Designing a minibinder against a bacterial CN hydrolase domain-containing protein

An arginine ringed by the binder's acidic side chains was the most distinctive residue of the site on this target, a bacterial CN hydrolase domain-containing protein. All structures here were computed, and every binding outcome is a prediction drawn from them, not a measurement.

Target sequence: MSYRAVSVRNPHYRCQSVKPKSRDMSKNEDLQQFDTIGFRQIKVGAISTKPRKWDKWWNVEQLERDFRRTAQRGVRLAVAPEGFVEGYVVNEVLEDPSLAPQLLDIAEPLTGPSVSRFRELARDLGICLVFGLAERRGTDVYNCAVFVDDTGKIRGAHRKSYFAEGAHKAWYFNRAGDRLRAFDTPLGRAGIVICAERWNPAIVRSLVLDGAQMILIPSFGSRARAQNETVVARARENGVPIVEANVGVNLIVSRGEVAAYHWGCGALTVATIDVPDMPSSRTARAAERSFLATRTAILAQRAKTTISNYGKRCVRPPRP

Starting binder, 64 residues: YKELNPEDVADKLFEIEVLYNKGLINKKQVKEKFEEWVKEVAPNYSKEQIEEIYELYKDMMDRI

Predicted complex (target, then binder):
Amino acid sequence: MSYRAVSVRNPHYRCQSVKPKSRDMSKNEDLQQFDTIGFRQIKVGAISTKPRKWDKWWNVEQLERDFRRTAQRGVRLAVAPEGFVEGYVVNEVLEDPSLAPQLLDIAEPLTGPSVSRFRELARDLGICLVFGLAERRGTDVYNCAVFVDDTGKIRGAHRKSYFAEGAHKAWYFNRAGDRLRAFDTPLGRAGIVICAERWNPAIVRSLVLDGAQMILIPSFGSRARAQNETVVARARENGVPIVEANVGVNLIVSRGEVAAYHWGCGALTVATIDVPDMPSSRTARAAERSFLATRTAILAQRAKTTISNYGKRCVRPPRP
Amino acid sequence: YKELNPEDVADKLFEIEVLYNKGLINKKQVKEKFEEWVKEVAPNYSKEQIEEIYELYKDMMDRI
């Protein structure tokens, strides 16, 4: 029997990590000490700069400037928006399929020149960096975000697994990732969630079950208040801080509260986050499998709507 | 010119985007619905002012 569109309401899963305890105020000094012992504090930054569509080298140079500015603020980690290197151009290809060869051409493998430059930059600045790009693997293109640590080592790469526009077998782009995996960093275990993935609570939950102590959201999405509310909800229900760098909106959540917020493109937003200890759960792979099974029909249905909106030519865009 | 609250604009564009993503409106109607909303919430604006507001906020619609 299929589990129907019932929201997951399970109070056991939230019950101690972020919920305020009852208000016993008799020992405020002890409460402050206890709260501090459970968390490490890390200064982080989020960047809301809008990339130029198709203008890879201008985008890379602009983001290098933004990362340098962020490092000057004393952060340990800087997060940049989704699709920054190539400018986030899937919708352009869906509308004009003749642009599809250009997308394949601008996409890079993770061994490519853009990632190499950011690896060098992270090492030179001594901070961790997160950035998004169109990742080429053979003739397939993924929406990818990469975590580079403060020594220039890649610690994680997440391929977007859940798309507002859907996924279609005939597309060589918007290839869906098939992993929800946290990864170790010098700052603790991290998970990456890209843009529209914020709306599916199973995605962040799977990463937290895999031991993510923080969630990083590169995004090129809506700037609406409902999006902000969703990010706060993801932080509260999982007991982890979230750093969102959306084009035009920076949002940093710590201990279930907004630590910093900026509406507007081109901003650098910094805050200190409280990073909890978060053990891995043996249920992480089952949660991942459940998401992957459920998302397939959703992505197919969304692709039908996308094809209706753009016309059948977007189904088989030309290749170079 | 007197600007609308940018977060109110973003909320409205999100509503319009949801309709578009559900296939209930086409891309031409996205602009039309946005301009109709501006006229509704700022009814004293001229046609020229409505066009200027569209140009100011159109970069929030470049995902459509």

That arginine, target R225, met E7, D8 and D11 on the binder's first helix, while binder P6 and F14 lay against target W263 and W199, respectively. The second helix reached target E95, and the third met target K50, N91, F220, R223 and W263. Each variant was made from the best design so far, called the parent, and compared with it.

1. K22H replaced a first-helix lysine that only grazed target T305. Once it was made, the binder was predicted to grip more tightly than the parent. The histidine also just grazed T305, but binder K27 now rested against target Y310, and binder D62 gained contact with target K50 and a backbone hydrogen bond to target K53. The benefit may therefore have been indirect. K22H was carried forward.

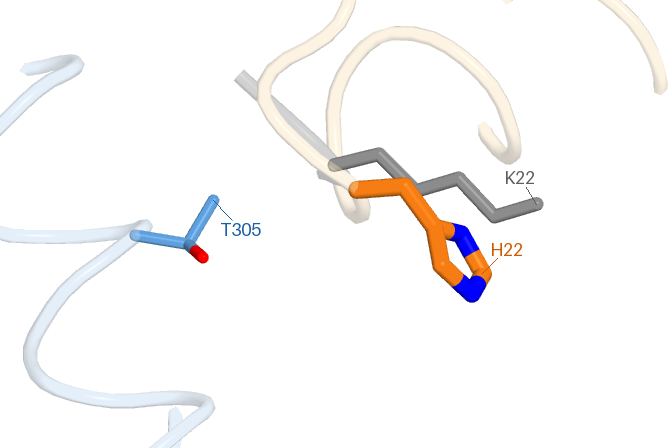
K22H beside target T305, with the old side chain in gray, the new one in orange and the target's residues in blue. In every panel, a dashed line is a polar contact in that particular model; the text goes by what most predictions agree on, which may be fewer bonds.

2. R63Y changed a third-helix arginine that lay along target F220, G221 and S222, hydrogen bonding to the G221 backbone and, through its own backbone, to target N91. The model said this greatly weakened the interface. The binder shifted, the tyrosine settled against target A164, and binder D59 lost its salt bridge to target R223. In this parent, the ring apparently failed to take over the arginine's seat. The change was dropped.

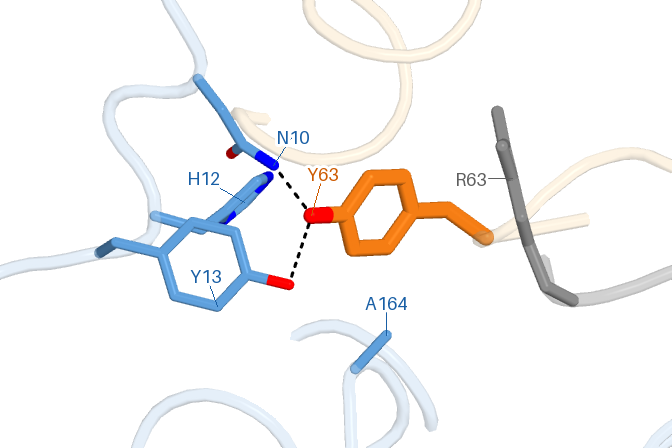
R63Y with target N10, H12, Y13 and A164, the old binder overlaid on the new pose.

3. E7D shortened a first-helix glutamate that touched target R225 and W263, formed a salt bridge with R225 and hydrogen bonded to target Y261. Computed binding was far weaker, and the parent stayed. The binder could not be placed reliably, so any explanation is tentative: aspartate keeps the charge but is one methylene shorter, which may have cost both reach toward Y261 and nonpolar surface against W263.

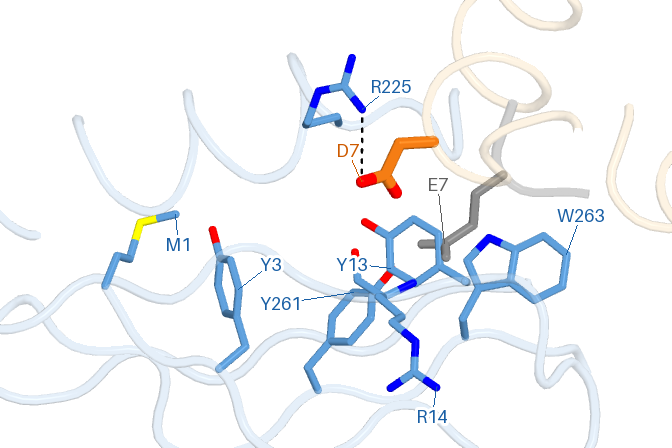
E7D with target M1, Y3, Y13, R14, R225, Y261 and W263.

4. N5D+K47D+R63Y changed a loop asparagine that brushed target R225, a third-helix lysine with no lasting target contact, and the arginine along target F220 to S222. Introducing them brought a large decline in predicted binding. Binder D5 formed a salt bridge with R225 and D47 stayed free, but the pose moved and Y63 only skimmed target N91 and A164. Losing the seat at position 63 was a plausible cause, as in variant 2, though the three changes were not separated. None was kept.

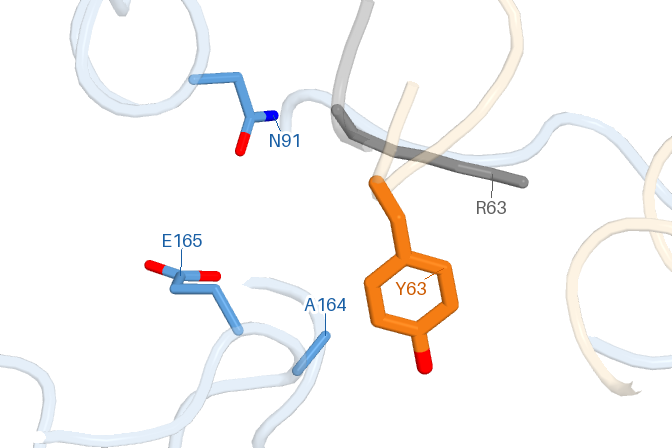
R63Y with target N91, A164 and E165, the old binder overlaid on the new pose.

5. I64A trimmed the binder's last residue, which lightly touched target N91 and Y310. With this change, modelled binding weakened. The binder repositioned, leaving the alanine in faint contact with target K160, A164, C195, F220 and G221. Binder K27 left target Y310, and binder D62 traded its backbone hydrogen bond to target K53 for a salt bridge. Isoleucine may have helped position the end of the chain, and it was retained.

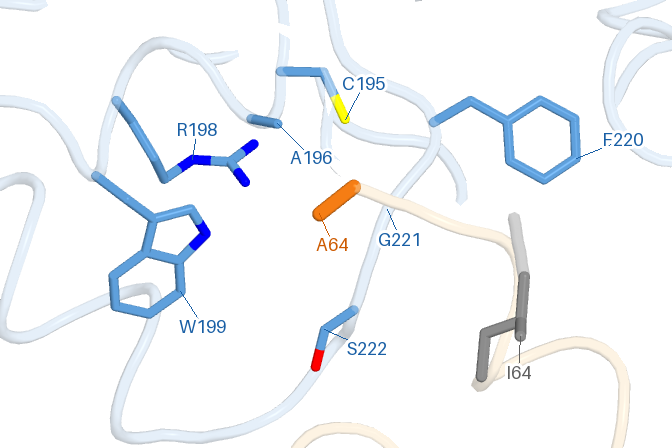
I64A with target C195, A196, R198, W199 and F220 to S222, the old binder overlaid on the new pose.

6. E7R reversed the charge of the glutamate that engaged target R225, Y261 and W263. Once it was made, the binder was expected to hold more loosely than the parent. In a shifted pose, the arginine still lay against W263 but lost R225 and Y261, and binder D62 lost its salt bridge to target K50. A positive side chain probably sat poorly beside R225. The parent stood.

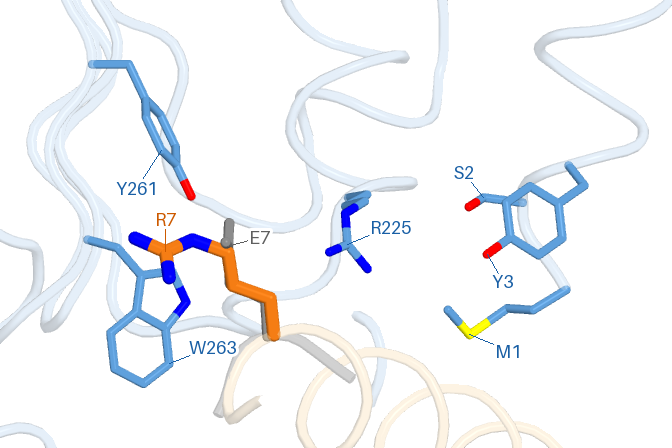
E7R with target M1, S2, Y3, R225, Y261 and W263.

7. K27R replaced the second-helix lysine that paired with target E95 and leaned on target Y310. According to the model, the interface became much weaker. The arginine made no salt bridge and scarcely reached Y310, the binder moved, and its D62 lost hold of target K50 and K53. The charge was unchanged, so the broader guanidinium group likely fitted poorly where lysine's compact amine had sat. Lysine stayed.

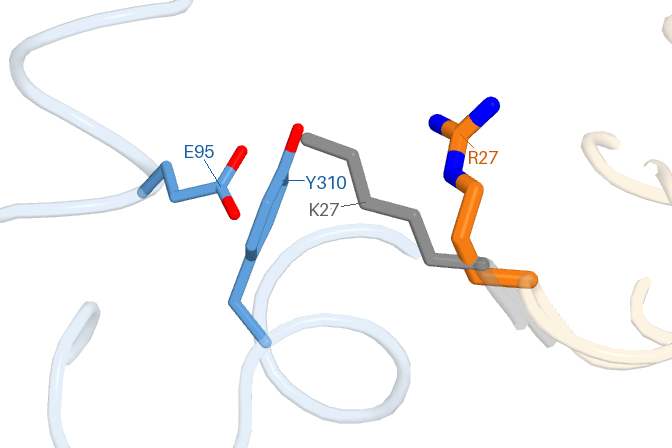
K27R with target E95 and Y310.

8. N5D+H22K+K39D changed the asparagine brushing target R225, restored lysine in place of the histidine grazing target T305, and reversed a second-helix charge that had no stable target partner. Computed binding was tighter, and this variant became the parent. Binder D5 formed a salt bridge with R225, while K22 and D39 made no lasting contact. Binder A10 and L56 settled against target W263 as binder M60 withdrew from it and from target R223. No single change could be credited, since all three arrived together.

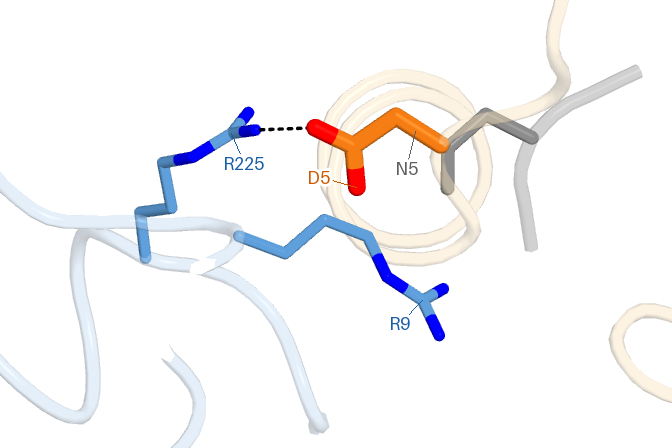
N5D with target R9 and R225.

9. Y20E replaced a first-helix tyrosine that, in this parent, rested against target K169. Introducing it gave a steep fall in predicted binding. The glutamate touched and hydrogen bonded to target N309, but the pose changed: binder A10 and L56 left target W263, and binder D59 lost its salt bridge to target R223. The new hydrogen bond apparently could not make up for a ring that helped set the pose. Tyrosine was kept.

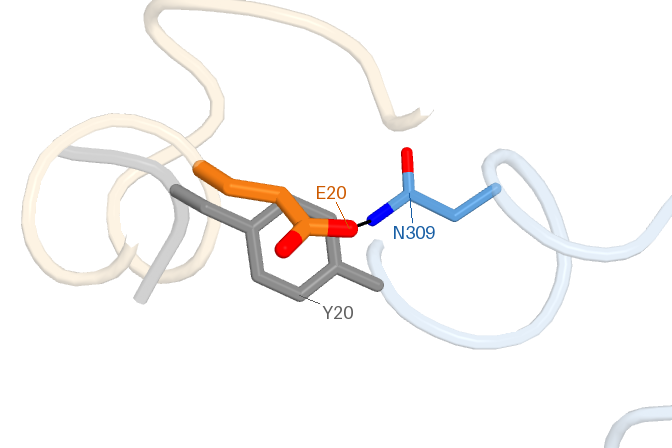
Y20E with target N309, the old binder overlaid on the new pose.

10. E7V put a branched, nonpolar residue in place of the glutamate that lay against target R225 and W263 and hydrogen bonded to target Y261. With valine there, predicted binding weakened, and the parent stayed. Contact with R225 and W263 survived, but the bond to Y261 did not. Together with E7D and E7R, this suggested that the position needed both glutamate's length and its carboxylate.

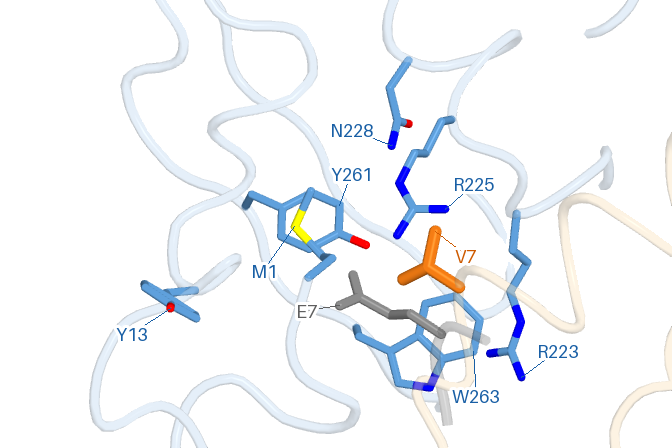
E7V with target M1, Y13, R223, R225, N228, Y261 and W263.

11. R63Y was made in the current parent, where the arginine lay against target Y88, F220, G221 and S222, with hydrogen bonds to target N91 and the G221 backbone. Once it was made, the binder was predicted to grip more tightly, and the change was carried forward. The tyrosine kept the same neighbours and the backbone bond to N91, and hydrogen bonded to the S222 backbone in place of G221. Binder D62 also gained contact with F220. Unlike in variants 2 and 4, the ring occupied the arginine's seat, probably because the surrounding binder sequence now favored a pose that admitted it.

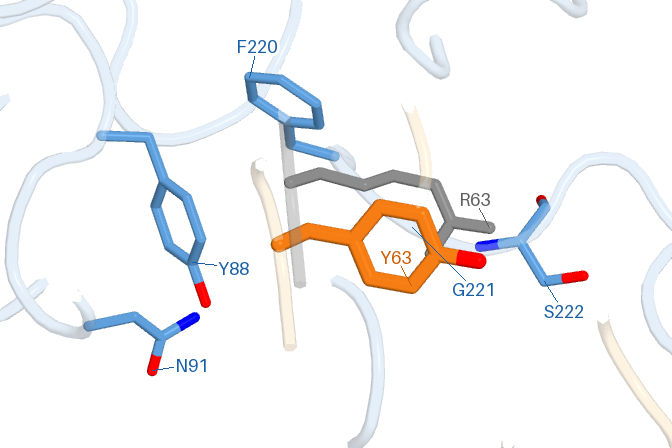
R63Y with target Y88, N91, F220, G221 and S222.

12. P6L replaced a first-helix proline that sat against target W263. The model left the strength of the interface about the same. Leucine also lay against W263, while binder A10 lost its contact there. Either nonpolar side chain seemed able to cover this part of the tryptophan, and the parent kept its proline.

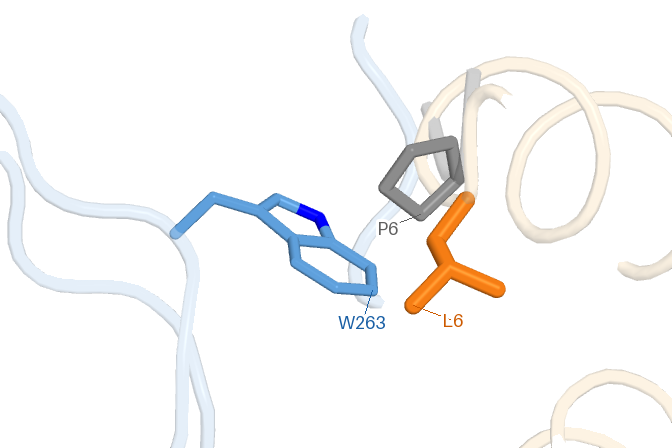
P6L with target W263.

13. F14D replaced the first-helix phenylalanine nestled among target W199, S222, A224 and A226. Computed binding was far weaker, and no dependable pose emerged. A small, charged side chain would probably leave this largely nonpolar patch unfilled and be costly to strip of water. The change was discarded.

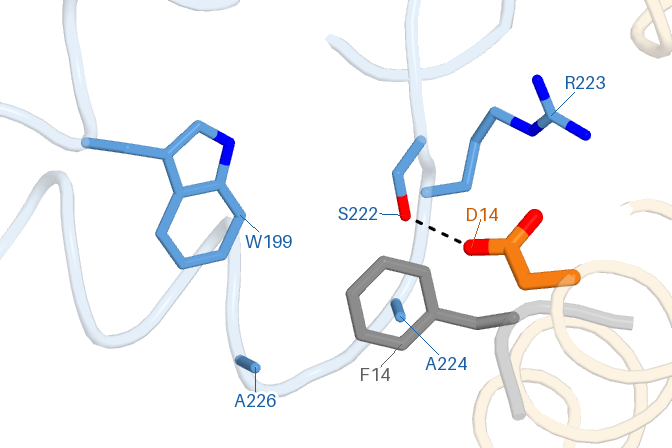
F14D with target W199, S222, R223, A224 and A226.

14. F14Y+L56V+I64Y changed that same phenylalanine, the third-helix leucine against target W263, and the terminal isoleucine that brushed target N91 and Y310. Introducing them produced a decline in modelled binding. Binder Y14 kept target W199, A224 and A226 but lost S222, V56 hardly reached W263, and Y64 stayed as peripheral as the isoleucine. Binder Y63 also lost its hold on S222. The added hydroxyl at 14 or the shorter side chain at 56 could have been responsible, but no change was isolated. The parent remained.

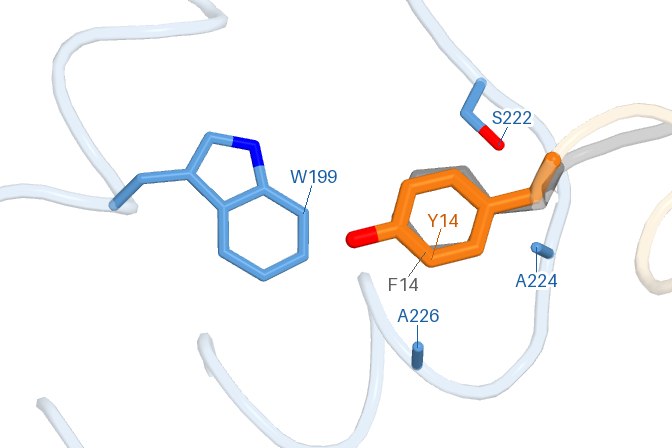
F14Y with target W199, S222, A224 and A226.

15. D5N returned the loop aspartate, which formed a salt bridge with target R225, to asparagine. With this change, predicted binding held about steady, and the parent kept D5. The asparagine only brushed R225, so the salt bridge seemed to add little here, perhaps because binder E7, D8 and D11 already surrounded that arginine.

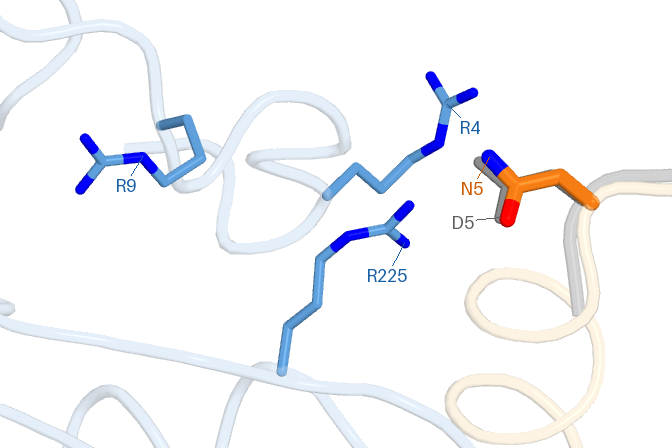
D5N with target R4, R9 and R225.

The best design was variant 11, which differed from the start by N5D+K39D+R63Y. It was predicted to bind far better than the starting binder, with a confidently modelled interface.

Final binder: YKELDPEDVADKLFEIEVLYNKGLINKKQVKEKFEEWVDEVAPNYSKEQIEEIYELYKDMMDYI

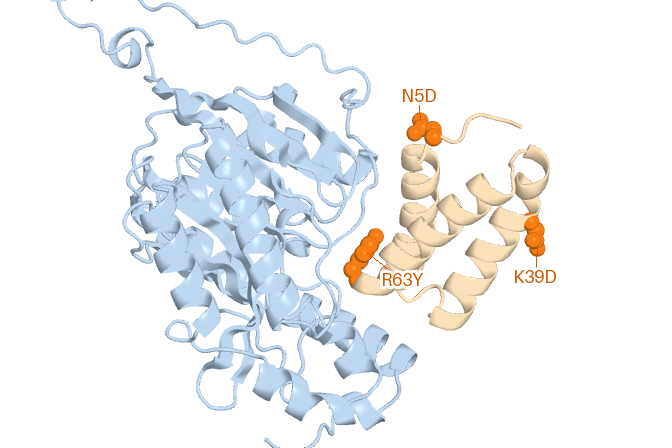
The whole final complex, with the target in pale blue, the binder in pale orange and the side chains that differ from the start as orange spheres.

On the binder's first helix, the predictions favored an acidic face toward target R225, above all glutamate at 7, which also reached target Y261 and W263. Binder D8 and D11 joined that cluster but were never varied, and the charge at 5 appeared optional. Phenylalanine at 14 suited the patch around target W199, and tyrosine was preferred to glutamate at 20. Target W263 was covered by nonpolar binder residues: proline or leucine at 6, alanine at 10 and leucine at 56.

Elsewhere, the predictions favored lysine at 27 for target E95 and Y310, and isoleucine at 64. The unvaried binder aspartates at 59 and 62 paired with target K50, and D59 also with target R223. Tyrosine at 63 was favored only in a sequence that let it settle against target Y88 and F220 to S222. The predictions argued against acids in place of the rings at 14 and 20, against valine or arginine at 7, and against assuming that a swap is safe because it keeps the charge: E7D and K27R were among the most damaging changes modelled.